An arginine sits at the very end of the target sequence, just past a short helix and its exposed glutamate. Together with a second helix and a few nearby strands, it forms the site where our antibody Fv is modelled. The target is a protein sequence from Pseudomonadota, possibly a single domain, annotated as "RNA signal recognition particle 4.5S RNA". Every structure and binding outcome here is computed, and none is measured.

Target: MQYVDGFLAAVPTDKKQEYIEHASMAAEVFRDYGAIRLVENWGDDVPDGEVTSMPMAVQCKPGETVVMSWIIWPSKEARDAGIEAR

Starting antibody: VH: QVQLVQSGAEVRKPGASVTVSCKTSGYTFTDYNIVWVRQAPGQGLEWMGVIVRKNGVTYFAQKFKGRVTLTRDTSTSTVFMELSSLRSDDTAIYYCARLDSRDRGGKRSNIFDFWGQGTLVTVSS VL: DIVMTQSPLSLPVTPGEAASISCRSSQSLGFPPFPQSLDWYLQKPGQSPQLLIYLVSNRFTGVPHRFSGSGSGTEFTLKISRVEAEDVGVYYCMQGFAYYTFGQGTKVEIK

Structure prediction before any mutation:
């Protein structure tokens, strides 16, 4: 059964290109350590929420964009080995 | 007390292979990964690869893929590094080190906290 | 591959003086507030390397408080507030974001 590491972050909106370069290198490295792929989602039309929300969870500020990403691994065992090696 | 003790100096001709051992003690061998780092004479440090604690899976720097093999014997708490197709620029001190990659206060850290004494490998014709 | 560039490569100091070593990465090592895998090691003469600082600014166990680290993105600094004779050796920065890459080293010596 595939295993997923999920991440949520607030990234300065004006640093999107730098973030893309960083994430692209991360994806290459994680694949070499046994991941299937890394998926990055740059926030668009993200709900503000009432009790909680993605923006609240990361204390997103004006001028920042919520990013949701995940790493897909073939198994938990493969994920644990790759993460610990890294 | 944690100790990593490496095998003695080696001399080889170009094209040969060499194996360096790293015997660990003072901790549970399967709780930590082992990395290999080399240092050519008068030069800096160069990471070569890692062998993972749980399952013995190995990962290598691109430069060394295909020439380096890492193996282990859990019954003797020993890691072995074999470097094949040696050339003169492989002359270096080879270190094993313990990699502690455990989560600390919600932060992933990857530190080389204990090092072996180093093993000089000389490649000369 | 991420290249780590240190400056200066040689740093003669008088005991009691402050010392500062720069480390620059060819690519960003992360985005605050996320941890940045930038560590500092010291190799004293005739010894194996030893860890000083991990994750930019955290002192490893037993490391004197005169050592401090700072920086973010591509620019990082190790400072020694008052150099002592025992601080002589070669200092290496290391990135752990994409595999592991060391800087060239900075040799600190007493003048």
């Amino acid at each position: 059964m595939q295993y997923v590491d999920g991440f949520l972050a607030a990234v300065p909106t004006d640093k999107k290109q730098e973030y893309i370069e960083h994430a692209s290198m991360a994806a290459e490295v994680f694949r070499d350590y046994g991941a299937i792929r890394l998926v990055e989602n740059w926030g668009d039309d993200v709900p503000d929420g009432e009790v909680t929300s993605m923006p609240m969870a990361v204390q997103c500020k004006p001028g920042e964009t919520v990013v949701m990403s995940w790493i897909i691994w073939p198994s938990k065992e493969a994920r644990d080995a790759g993460i610990e090696a890294r | 007390q944690v100790q990593l003790v490496q095998s003695g100096a080696e001399v080889r001709k170009p094209g040969a292979s060499v194996t360096v051992s790293c015997k660990t003690s003072g901790y549970t061998f399967t709780d930590y990964n082992i990395v290999w780092v080399r240092q050519a004479p008068g030069q800096g440090l160069e990471w070569m690869g890692v062998i993972v604690r749980k399952n013995g899976v190995t990962y290598f720097a691109q430069k060394f893929k295909g020439r380096v093999t890492l193996t282990r014997d859990t019954s003797t708490s020993t890691v072995f590094m074999e470097l094949s197709s040696l050339r003169s620029d492989d002359t270096a001190i080879y270190y094993c080190a313990r990699l502690d990659s455990r989560d600390r206060g919600g932060k992933r850290s990857n530190i080389f906290d204990f090092w072996g004494q180093g093993t000089l490998v000389t490649v000369s014709s | 591959d991420i290249v780590m560039t240190q400056s200066p490569l040689s740093l003669p100091v008088t005991p009691g003086e402050a010392a500062s070593i720069s480390c620059r990465s060819s690519q960003s090592l992360g985005f605050p507030p996320f941890p940045q895998s930038l560590d500092w090691y010291l190799q004293k003469p005739g010894q194996s390397p030893q860890l000083l600082i991990y994750l930019v600014s955290n002192r490893f166990t037993g490391v004197p408080h005169r050592f401090s680290g700072s920086g973010s993105g591509t620019e990082f600094t190790l400072k020694i507030s008052r150099v002592e004779a025992e601080d002589v050796g070669v200092y290496y920065c290391m990135q752990g974001f994409a595999y592991y890459t060391f800087g060239q080293g900075t040799k600190v010596e007493i003048k």

Heavy and light chain residues carry the prefixes H: and L:, target residues have none, and numbering is sequential along each chain. Each mutant is built on the best design so far, the baseline, and compared with it.

## Isoleucine in CDR-L3

What does L:Y99I do? The original tyrosine packs against V29, D32 and Y33 on a target helix and hydrogen bonds to D32.

Result: The mutant is a poorer predicted binder and is dropped. Isoleucine touches only Y33. It is shorter and has no hydroxyl, which probably leaves it unable to serve both the greasy and the acidic parts of this patch.

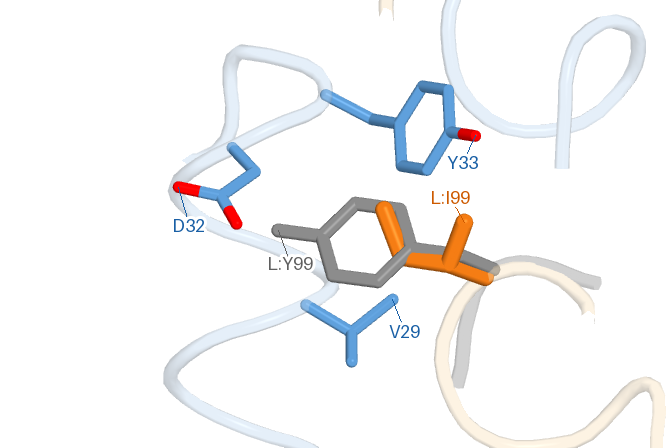
L:Y99I beside V29, D32 and Y33, with the old side chain gray, the new one orange and target residues blue. Throughout, dashed lines are the polar contacts of just the one model drawn; the text counts only contacts that most of the models share.

## Tyrosine in CDR-L1

How does L:P33Y fare? This proline makes no steady contact with the target.

Result: The calculation favors it, and it becomes the baseline. The tyrosine reaches the strands, packing on F7, L8, A9 and S69 and hydrogen bonding to Y19, S69 and the backbone of V67. Some neighboring contacts shift, but the gain likely comes from filling unused space with a ring that has a polar tip.

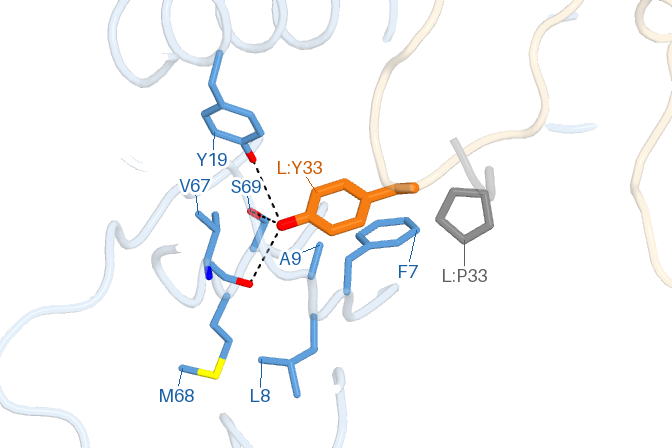
L:P33Y near F7, A9, Y19, V67 and S69, with the old binder laid onto the new pose.

## A pair in CDR-L1

What happens with L:Q27Y and L:Y33L together? The glutamine rests on M25, while the tyrosine holds the strands and Y19.

Result: The pair is expected to reduce affinity, so the baseline stands. L:Y27 packs on H22 and M25 and bonds to the backbone of E21 and H22, but L:L33 keeps only F7. A salt bridge from H:K65 to D32 also goes. The lost strand contacts are a plausible cause, though neither mutation is tested alone.

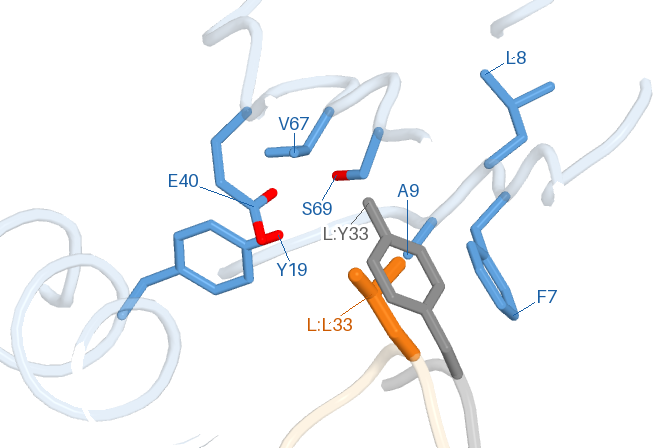
L:Y33L with target residues including F7, A9, Y19 and S69.

## An aspartate in CDR-H3

Does H:D103N make a difference? The aspartate has no lasting contact with the target.

Result: The two designs are about level by the score, and the aspartate stays. Asparagine makes no steady contact either, so this charge seems to matter little.

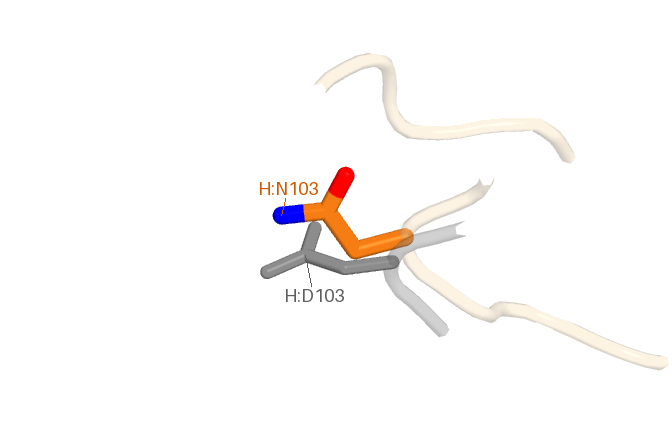
H:D103N, with no target residue close enough to be drawn.

## Changes across three loops

What about combining H:S101N, L:G30L and L:A98I? The serine packs on E84 and bonds to its backbone, the glycine grazes H22, and the alanine touches M25.

Result: This mutant is a better predicted binder, and all three mutations carry forward. L:I98 spreads across M25, A26 and V29, while H:N101 keeps the backbone bond and L:L30 still only grazes H22. A larger hydrophobic side chain on a hydrophobic helix face is an appealing explanation, but contacts shift elsewhere too and the credit cannot be divided.

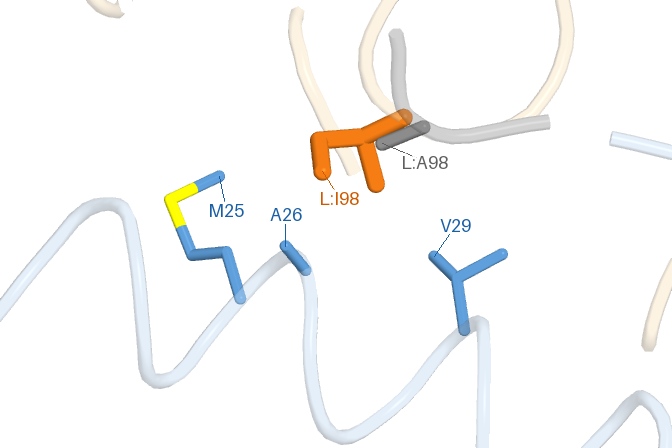
L:A98I against M25, A26 and V29.

## Two arginines

How do H:K54R and L:Y99R affect the design? The lysine only brushes D80, and the tyrosine covers V29, D32 and Y33.

Result: The mutant is inferior by the score and is set aside. H:R54 forms salt bridges with D80 and E84, and L:R99 forms one with D32, but the tyrosine's packing is gone. Exposed salt bridges compete with water and may not repay that loss. The effect of H:R54 alone remains unknown.

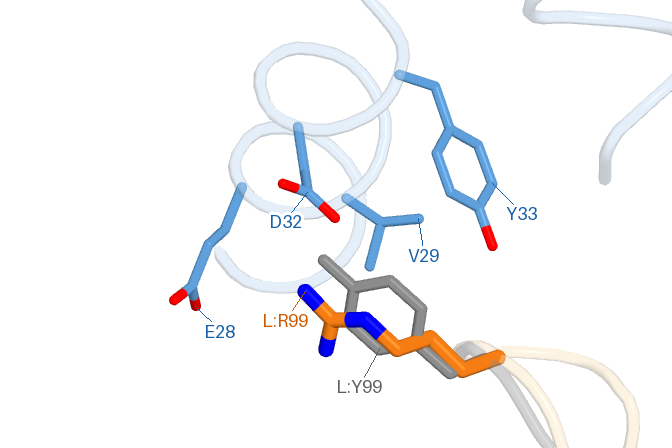
L:Y99R near E28, V29, D32 and Y33.

## Lysine in CDR-H3

What follows from H:L99K? The leucine makes only glancing contact with E84.

Result: The mutation is expected to enhance affinity and joins the baseline. Lysine hydrogen bonds to the backbone of E84, A85 and R86, while H:R108 gives up its own backbone bonds nearby. The end of a helix exposes carbonyl oxygens, which probably suit a polar donor better than a leucine.

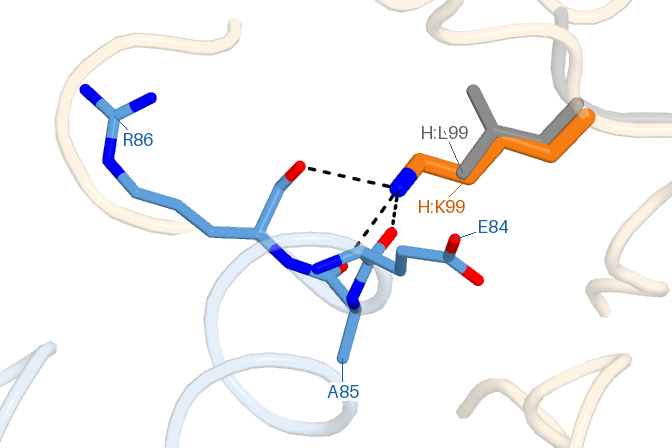
H:L99K beside E84, A85 and R86.

## Glycine in CDR-H3

What does H:R108G change? In this baseline the arginine just skims I83 and E84.

Result: Predicted binding is essentially unchanged, and the arginine is kept. Glycine makes no steady contact, which suggests the long side chain contributes little here.

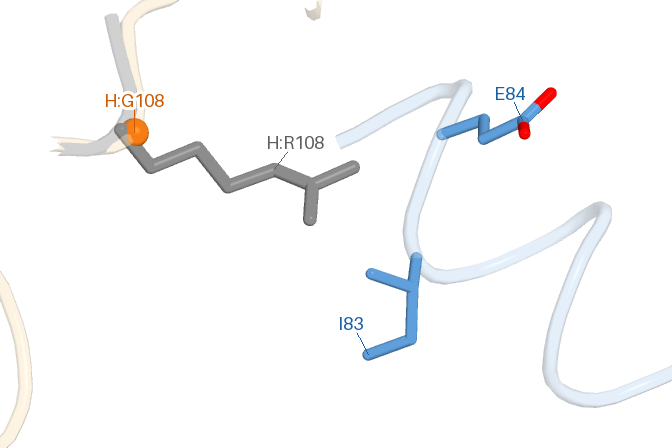
H:R108G near I83 and E84.

## One mutation in each chain

How does the pairing of H:V50A and L:F34Y turn out? The valine packs on A85, and the phenylalanine on F30 and R86.

Result: The calculation strongly disfavors it, and both are discarded. Alanine loses A85, and the tyrosine keeps R86 but loses F30. A gap beside A85, a hydroxyl in a nonpolar spot, or both could be responsible.

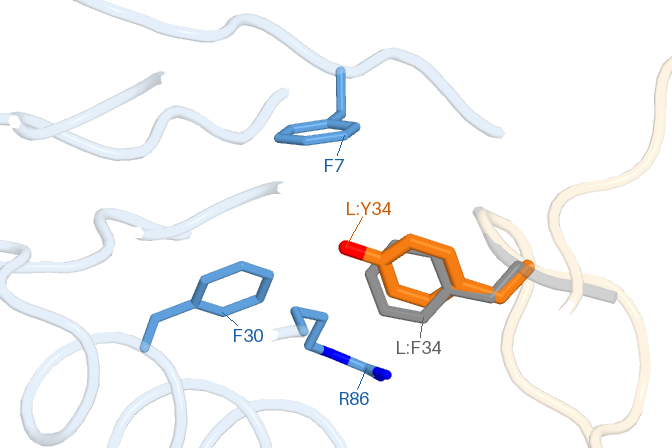
L:F34Y with F7, F30 and R86.

## Phenylalanine and two reversions

What if H:K99F accompanies L:L30G and L:I98A, which restore starting residues? The lysine bonds to the backbone from E84 to R86, the leucine grazes H22, and the isoleucine packs on M25 and V29.

Result: This is a far poorer predicted binder, so the baseline holds. Phenylalanine packs on A85 but cannot donate hydrogen bonds, L:A98 keeps only M25, and L:G30 still grazes H22. Weakening contact with both helices may explain the size of the drop, though no single mutation can be blamed.

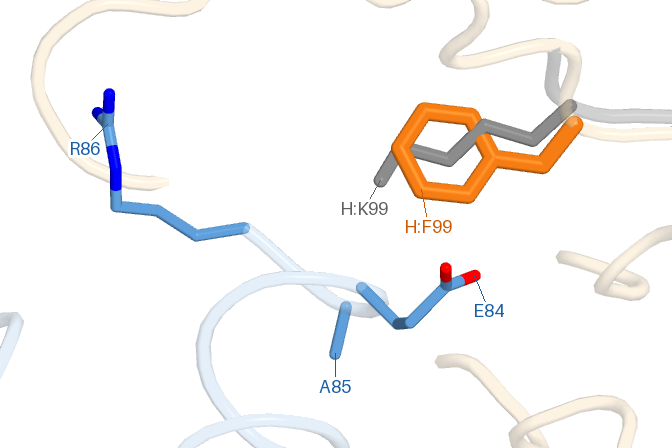
H:K99F next to E84, A85 and R86.

## Alanine and glutamate

Where do H:V57A and L:Y99E leave the design? The valine lightly touches A81, and the tyrosine lies on V29, D32 and Y33.

Result: A large reduction in affinity is expected, and neither is kept. Alanine touches A81 as lightly as valine does, but the glutamate makes no steady contact, and H:Y59 loses its bond to the backbone of target Y33. Repulsion from D32 on top of lost ring packing is a likely reason, although the alanine may contribute.

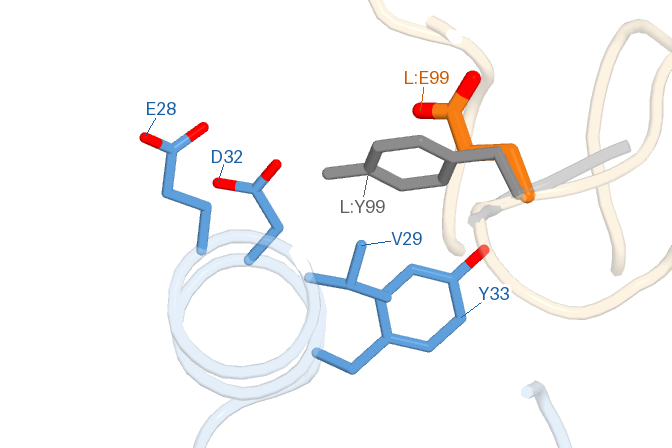
L:Y99E near E28, V29, D32 and Y33.

## A hydroxyl in CDR-L1

What is the effect of L:F31Y? The phenylalanine nestles against Y19, H22, A23 and A26.

Result: The mutant is disfavored by the calculation, and phenylalanine stays. The new ring touches the same residues, but nearby L:Y33 shifts toward L8 and S69 and loses its packing and hydrogen bond with Y19. The added hydroxyl seems to disturb its neighbor without gaining a bond of its own.

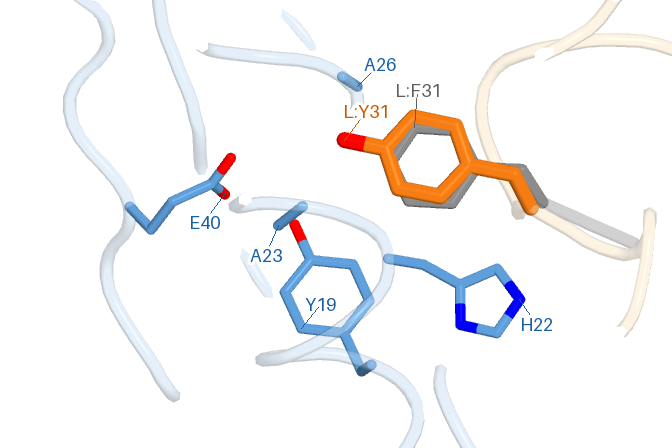
L:F31Y among Y19, H22, A23 and A26.

## Neighbors in CDR-H2

How do H:R53K and H:K54Q work out together? The arginine packs on E84 and forms a salt bridge with it, while the lysine brushes D80.

Result: The pair is superior by the score and becomes the baseline. H:K53 keeps the packing without the salt bridge. H:Q54 lies across D80, A81 and E84 and hydrogen bonds to E84, and H:N33 switches from the backbone of E84 to its side chain. A closer fit around this glutamate may outweigh the lost charge pair, though the two mutations are not separated.

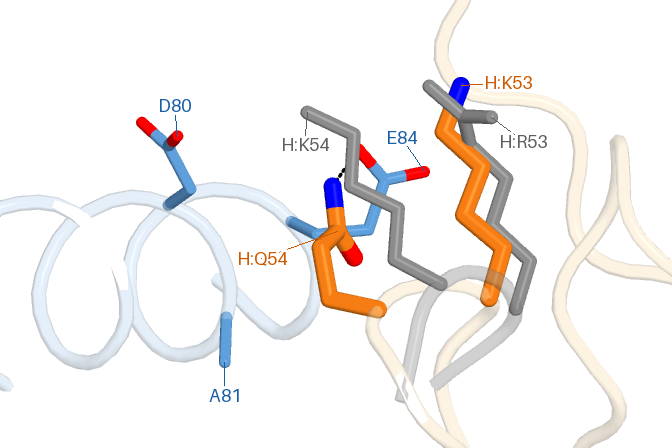
H:R53K and H:K54Q beside D80, A81 and E84.

## Histidine in CDR-H3

How does H:K99H compare? By now the lysine bonds only to the backbone of E84.

Result: The calculation has no clear preference, so lysine remains. Histidine only skims E84 and A85, while H:K53 gains a salt bridge to E84 that may compensate. The lysine's hydrogen bond is apparently dispensable in this setting.

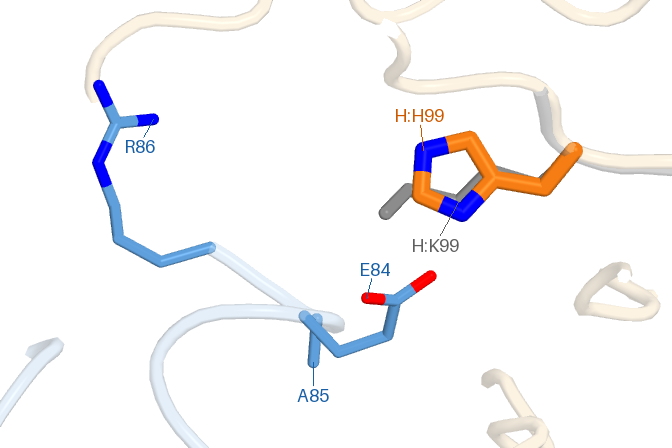
H:K99H near E84, A85 and R86.

## Threonine in CDR-H3

What comes of H:N110T? The asparagine hydrogen bonds to the backbone of R86.

Result: Expected affinity stays about the same, and the baseline is retained. Threonine makes only faint contact with R86. H:R108 loses a backbone bond to E84 but also leaves the like charge of R86, so the changes may cancel.

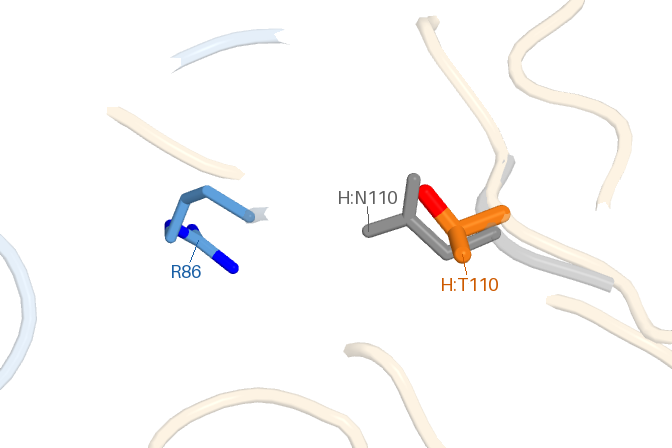
H:N110T beside R86.

## What this target wants

The best design carries H:R53K, H:K54Q, H:L99K, H:S101N, L:G30L, L:P33Y and L:A98I. It is a far better predicted binder than the start, and its interface is modelled with confidence.

Final antibody: VH: QVQLVQSGAEVRKPGASVTVSCKTSGYTFTDYNIVWVRQAPGQGLEWMGVIVKQNGVTYFAQKFKGRVTLTRDTSTSTVFMELSSLRSDDTAIYYCARKDNRDRGGKRSNIFDFWGQGTLVTVSS VL: DIVMTQSPLSLPVTPGEAASISCRSSQSLLFPYFPQSLDWYLQKPGQSPQLLIYLVSNRFTGVPHRFSGSGSGTEFTLKISRVEAEDVGVYYCMQGFIYYTFGQGTKVEIK

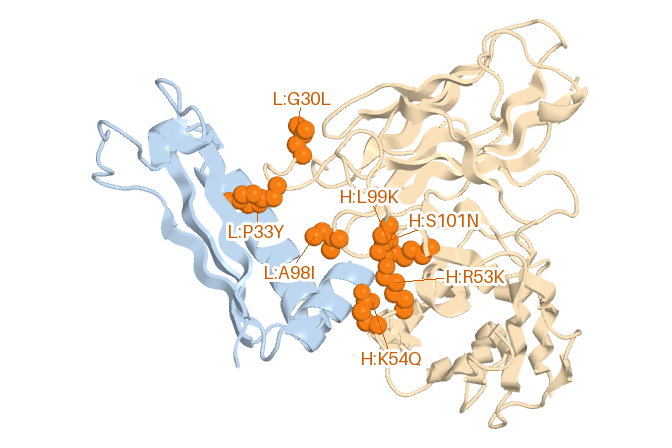
The final complex, with the target pale blue, the binder pale orange and side chains that differ from the start as orange spheres.

On the light chain, the predictions favor aromatic and hydrophobic packing. Tyrosine at L:33 joins the strands to Y19, and phenylalanine at L:31 fits beside it. Tyrosine at L:99 covers V29 and Y33 while bonding to D32, and every mutant that replaces it fares worse. Isoleucine at L:98 and phenylalanine at L:34 also appear well suited, though that evidence comes from combined mutations.

On the heavy chain, the predictions favor polar side chains around E84 and the end of its helix: lysine or histidine at H:99, lysine and glutamine together at H:53 and H:54, and perhaps asparagine at H:101. The changes tried at H:103, H:108 and H:110 make little difference.

The calculations argue against trading ring packing for salt bridges, placing an acid beside D32, or adding a hydroxyl at L:31. They also caution, less conclusively, against shrinking H:V50, adding a hydroxyl at L:34, or putting phenylalanine at H:99.